The target was an ABM domain-containing protein.

Target sequence: MILIAGSFPVDGTKREAIIEATSAVRVATLAEDGCFEYRFSFACDDDNTVLIFEEWRDQEALTAHFSTPHLAAFQGQMVQFLVGAPSIDRYEASSKGTLR

Starting minibinder sequence: MTRVTREELREFARALVSAVEEAREEGENPAEGGWFVISLLYRFFREGGREPPSREEFAAEFREEMRDVANPDTARYFLSLIRSFLRKFSS

The two are predicted to dock like this:
């Protein structure tokens, strides 16, 4: 299973437009085969930070995601909201379970 | 803020070409490199203290370096992200 965790430094004054763009790409992405989670959040301690968390079945599913028109459209939108370079990391998880 | 030199712009364009070629080793994936392109734009110009070039200047150098790229759809997509970034500073 592939996990993606990242942060986007944004102009927080554009909050409503950011919510609209991230909601649209989330809806489209959750319909993709092999997408288990695709969620954006604002950081609790920083109105100018958007976090992303994603769960993908495997690399094949994630690679297919990068070919979608809804991700391309979202990247173009995020260029307008960003105030710095995004930081996005990839993890390979051997298993998923409840903390206990 | 220092105006970017033509040589610096050419080196930046070559770095983008290299990223395109590395990102596509397993197949075509225009959006896979998109976050990388966006990151390079912000790091080089915003964090590096350089004034962005005109869209015409950038397009000229980028088109030259991308002339022989095997995947023109990826190059075209990256150009669209670059234009969106440059528009932000020209208006």
């Amino acid at each position: 299973m592939i996990l993606i965790a990242g942060s986007f430094p944004v102009d927080g004054t554009k909050r409503e437009a950011i919510i609209e763009a991230t909601s649209a790409v989330r809806v489209a992405t959750l319909a993709e085969d092999g997408c288990f989670e695709y969620r954006f959040s604002f950081a609790c301690d920083d109105d100018n930070t958007v976090l992303i968390f994603e769960e993908w079945r495997d690399q094949e599913a994630l690679t297919a995601h990068f070919s979608t028109p809804h991700l391309a459209a979202f990247q173009g939108q995020m260029v307008q909201f960003l105030v710095g370079a995004p930081s996005i990391d990839r993890y390979e998880a051997s298993s998923k379970g409840t903390l206990r | 803020m220092t105006r970017v030199t033509r040589e610096e712009l050419r080196e930046f364009a070559r770095a983008l070409v290299s990223a395109v070629e590395e990102a596509r080793e397993e197949g075509e994936n225009p959006a896979e490199g998109g976050w990388f392109v966006i990151s390079l734009l912000y790091r080089f110009f915003r964090e590096g203290g350089r004034e962005p070039p005109s869209r015409e200047e950038f397009a000229a150098e980028f088109r030259e370096e991308m002339r022989d790229v095997a995947n023109p759809d990826t190059a075209r997509y990256f150009l669209s992200l670059i234009r969106s970034f440059l528009r932000k500073f020209s208006s």

Every structure here was predicted, and every binding outcome was computed from those models rather than measured.

The first mutant was F36D+Y42M+Y77H+S84L. Binder Y42 had lain along target L82 to A85, hydrogen-bonding to the V79 and L82 backbone. Binder Y77 had hydrogen-bonded to target A72 and Q75, and S84 to target Q80, while F36 had no lasting contact. The combination was predicted to boost binding and became the incumbent. M42 still covered target L82, G84 and A85, H77 kept the bond to target Q75, and L84 settled against target G76. Binder E47 also gained a hydrogen bond to the target's A85 backbone. Leucine may have suited the helix surface left open by glycine, but no mutation could be credited alone.

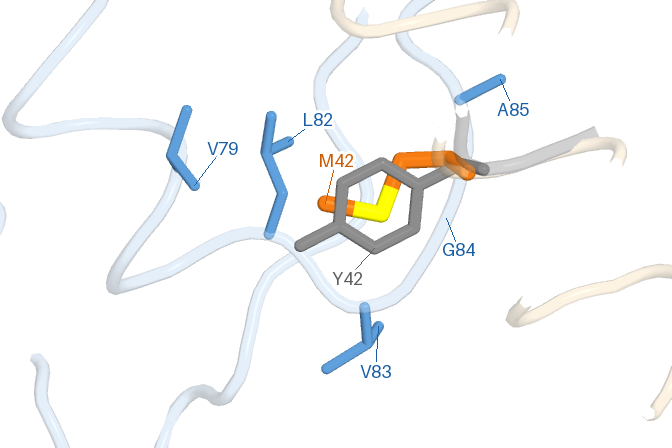
Y42M beside target V79 and L82 to A85, with the old side chain gray, the new one orange and target residues blue. In every panel, a dashed line is a polar contact in that particular model; the text goes by what most predictions agree on, which may be fewer bonds.

In A31S+L81I+L84F+K88R, the original A31 had nestled among target F66, L71, A72 and Q75, while binder L81, L84 and K88 had touched target Q75, G76 and Q80, respectively. This set was predicted to diminish binding and was dropped. S31 and R88 added hydrogen bonds to the target backbone and F84 reached target V79, but I81 only grazed target Q75 and V79. Looser packing, or the cost of burying serine's hydroxyl, may have outweighed the new bonds.

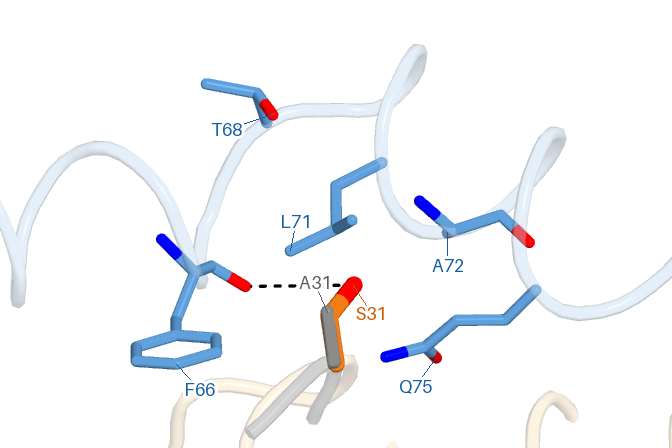
A31S among target F66, L71, A72 and Q75.

E32I+R43F replaced charged binder residues that rested on target F66 and A85, respectively. Predicted binding diminished. The hydrophobic replacements kept the same partners, but binder E47 lost its bond to target A85, while K88 gained one to target L82. The added hydrophobicity apparently bought little new packing.

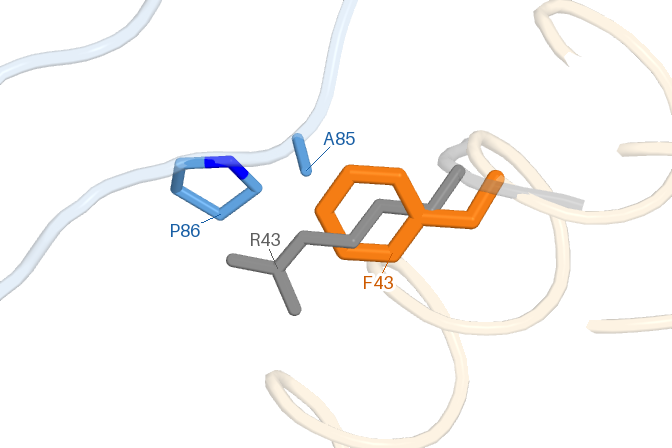
R43F near target A85 and P86.

R43K changed only the arginine lying against target A85. It was predicted to leave binding about the same, so the incumbent stayed. Lysine made the same contact, suggesting that either long, positive side chain could serve.

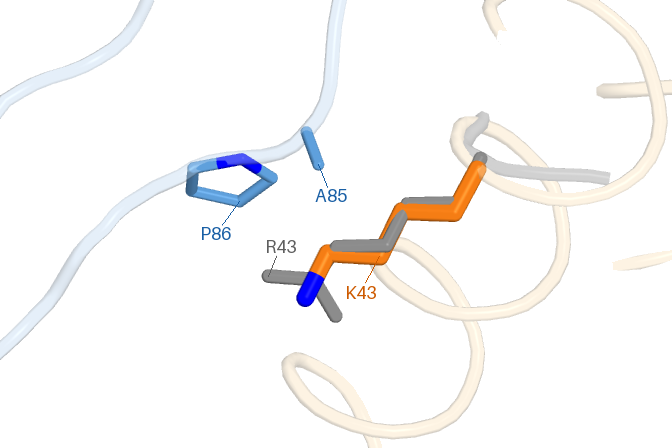
R43K near target A85 and P86.

N29A shortened a binder loop residue that leaned on target F66. The mutation was predicted to diminish binding sharply, and the mutant could not be placed reliably on the target. The asparagine amide may have helped hold the loop in shape, a job beyond alanine's methyl group.

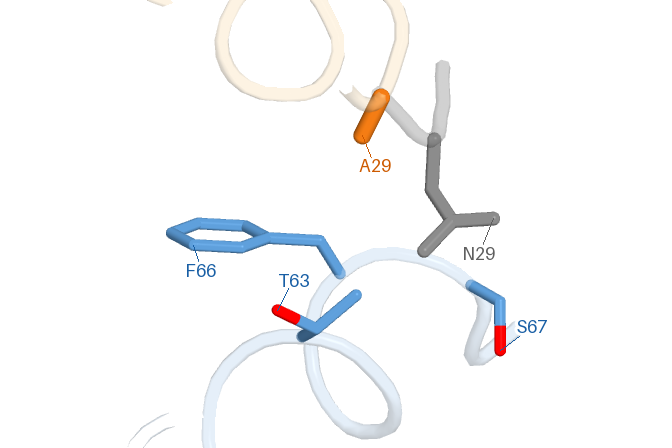
N29A overlaid on the earlier pose, with target T63, F66 and S67.

Next came P30W, at a proline that only brushed target F66. The prediction was for diminished binding. Although W30 reached target S67 and A72, that contact may not have repaid the loss of proline's restraint on the loop.

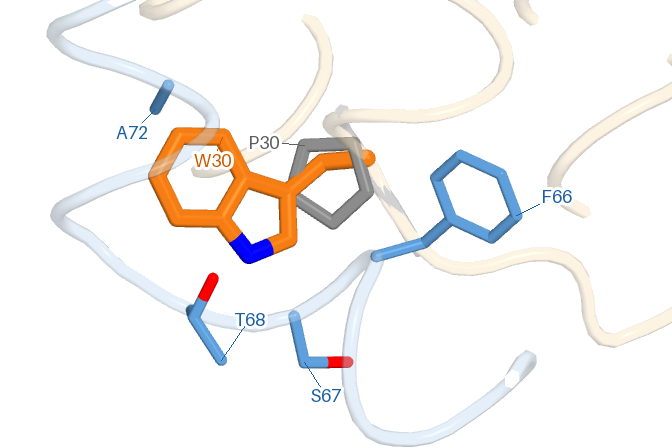
P30W beside target F66, S67, T68 and A72.

K88R was then tried alone. The lysine had touched target Q80 and hydrogen-bonded to its backbone, close to the like charge of target K14. Arginine was predicted to boost binding and was carried forward. Still near target K14, it bonded to the backbone of target V79, Q80 and L82. Its broad guanidinium group probably suited the carbonyls exposed at the end of the target helix. The earlier setback involving K88R thus likely arose from its companion mutations.

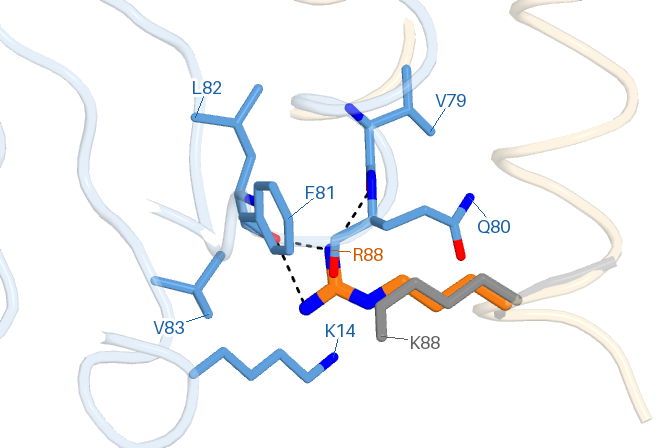
K88R with target K14, V79, Q80 and L82.

N29A+R46A removed an asparagine that now hydrogen-bonded to the target's T63 backbone and touched F66 and S67, along with an arginine lacking a steady partner. Modelled binding diminished greatly. A29 still met target F66 and S67 but made no hydrogen bond. Binder I38 also lost target Q75, while W35 gained target P86. As with N29A alone, the missing amide was the likely cause.

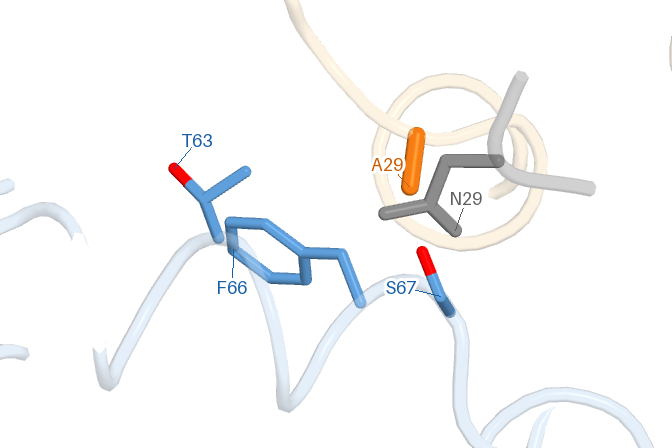
N29A with target T63, F66 and S67.

E32F+H77Y altered the glutamate on target F66 and restored tyrosine where histidine touched target A72 and bonded to Q75. Predicted binding was essentially unchanged, and neither mutation was kept. F32 stayed on target F66. Binder Y77 and N29 gained hydrogen bonds to target A72 and S67, respectively, but A31 lost its backbone bond to target F66. The gains and the loss may have cancelled.

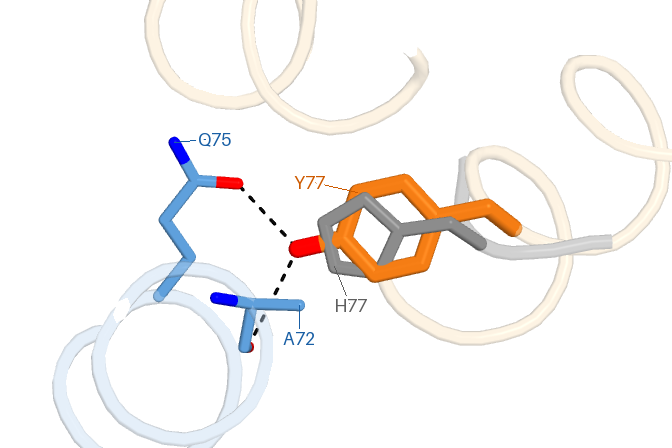
H77Y beside target A72 and Q75.

W35L+M42F+R43K+L81F included the tryptophan seated among target F8, F74, Q75, M78 and I88. Binder M42 had covered target L82, G84 and A85, R43 had skimmed target A85, and L81 had met target Q75. Together these were predicted to diminish binding severely. No dependable arrangement of the complex emerged. Leucine probably underfilled the tryptophan's hydrophobic pocket, though the new phenylalanines could also have crowded the interface.

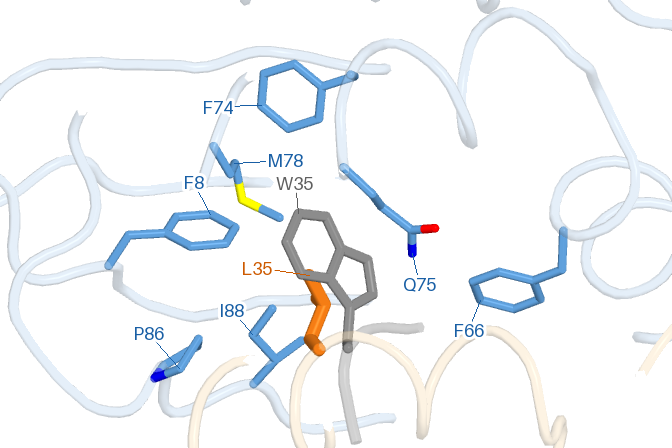
W35L among target F8, F74, Q75, M78 and I88.

W35Y+H77M put a different aromatic at that pocket and replaced the histidine bonded to target Q75. Predicted binding again diminished steeply, leaving the binder's placement uncertain. Tyrosine is smaller than tryptophan and might have buried its hydroxyl unfavorably, while methionine could not supply histidine's polar ring. Their effects were not separated.

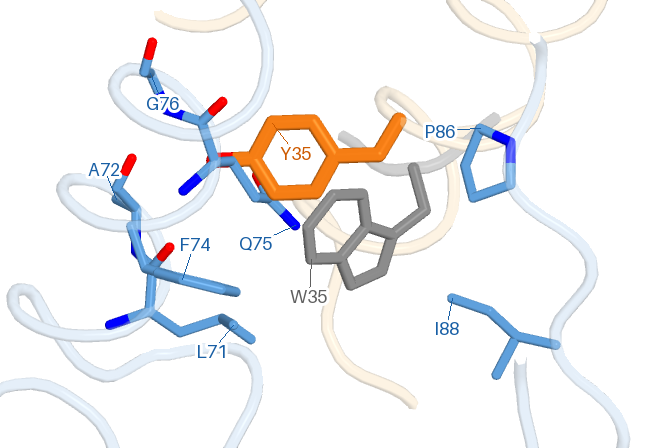
W35Y overlaid on the earlier pose, with target F74, Q75, P86 and I88.

Both positions in R43Y+E47Y faced target A85, which R43 touched lightly and E47 engaged through a hydrogen bond to its backbone. The pair was predicted to diminish binding markedly. The model was too uncertain to show new contacts, but bulky rings may have fitted poorly against this target loop.

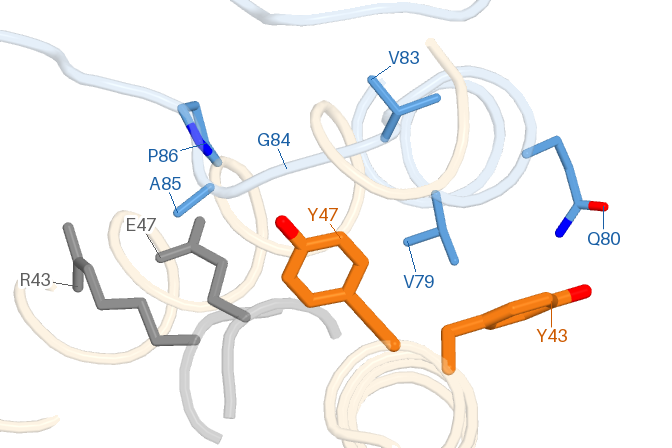
R43Y and E47Y overlaid on the earlier pose, with target V83 to P86.

E32N+E47Y+F85A+R88Y spanned the interface. E32 had rested on target F66, E47 had bonded to target A85, F85 had grazed target V79, and R88 had bonded to the backbone of target V79, Q80 and L82. Computed binding was greatly diminished, with no trustworthy bound structure. Tyrosine was unlikely to reproduce arginine's bonding, and E47Y was shared with the previous mutant, but the cause remained unresolved.

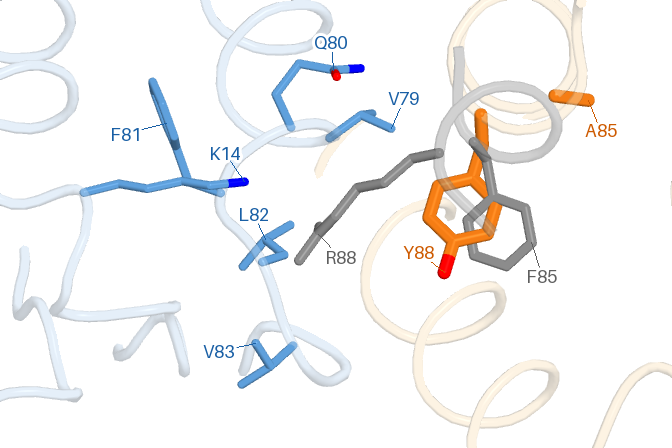
F85A and R88Y overlaid on the earlier pose, with target K14, V79, Q80 and L82.

N29R+P30A+A31L+S39E rewrote the binder loop lying against target F66 and changed a serine in faint contact with target A85 and P86. These mutations were predicted to diminish binding heavily, and the binder found no convincing position. Losing the asparagine and forcing leucine into alanine's small space were both plausible reasons.

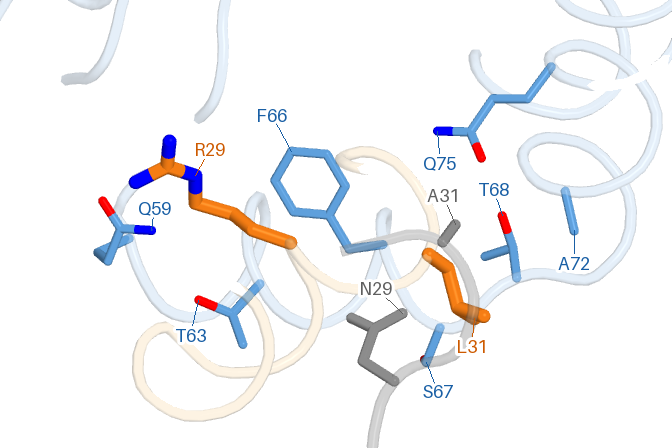
N29R and A31L overlaid on the earlier pose, with target T63, F66, S67, A72 and Q75.

A23V+F85Y changed a loop alanine without steady target contact and the phenylalanine at the fringe of target V79. This mutant was predicted to boost binding and took over as the incumbent. Y85 rested against target V79, while V23 still had no steady partner. Binder E32 gained a backbone hydrogen bond to target F66, W35 reached that same residue, and R46 met target V83. Binder L84 lost contact with target V79, and R88 no longer sat near target K14. A small resettling may have tightened packing and eased charge repulsion, though neither mutation was tested alone.

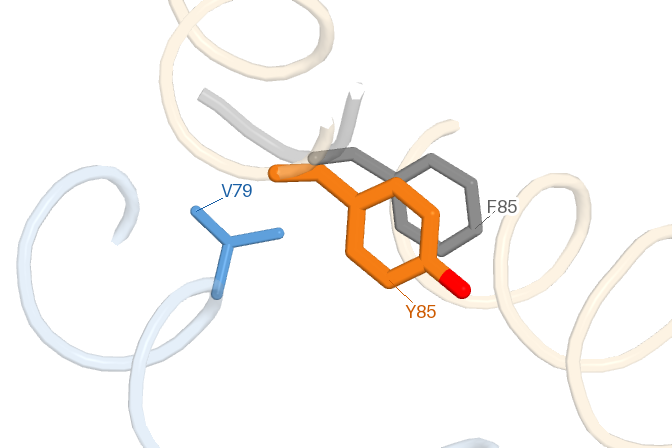
F85Y beside target V79.

A31N enlarged the alanine tucked against target F66, L71 and A72, whose backbone bonded to target F66 and Q75. The change was predicted to diminish binding. N31 hydrogen-bonded to the target backbone at F66 and T68, but binder positions 31 and 32 lost their backbone-to-backbone bonds with target F66, and W35 lost contact with it too. The larger side chain probably displaced the loop.

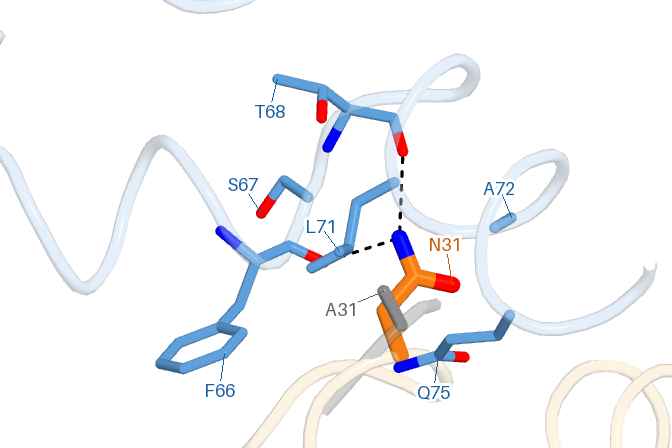
A31N among target F66, T68, L71, A72 and Q75.

The best design overall carried A23V+F36D+Y42M+Y77H+S84L+F85Y+K88R. Together these were predicted to boost binding greatly over the start, with a confidently modelled interface.

Final sequence: MTRVTREELREFARALVSAVEEVREEGENPAEGGWDVISLLMRFFREGGREPPSREEFAAEFREEMRDVANPDTARHFLSLIRLYLRRFSS

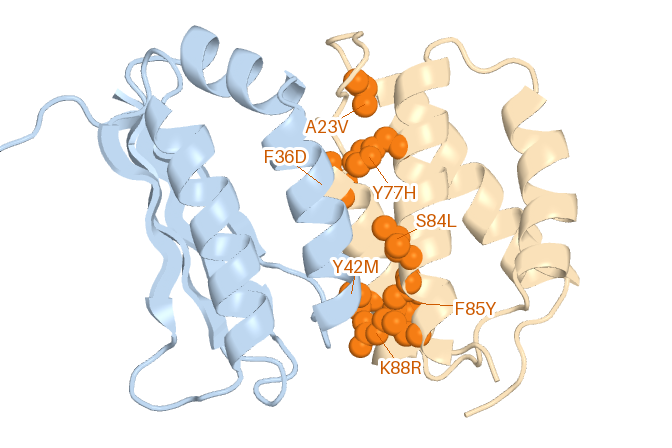
The whole final complex, with the target pale blue, the binder pale orange and side chains that differ from the start as orange spheres.

Against this target, the predictions favored a hydrophobic center, with binder W35 among target F8, F66, F74, M78 and I88, and with I38, M42, L81, L84 and Y85 covering the adjoining target helix and loop. Around target F66, they favored a compact binder loop retaining N29, P30 and a small A31. At the end of the target helix, they preferred arginine to lysine at binder position 88, probably for its bonds to backbone carbonyls. Binder position 77 appeared to accept histidine or tyrosine as a partner for target Q75, and position 43 took arginine or lysine. The predictions disfavored replacing N29 or P30 and enlarging A31, as well as combinations that shrank W35 or put aromatics at binder positions 43 or 47.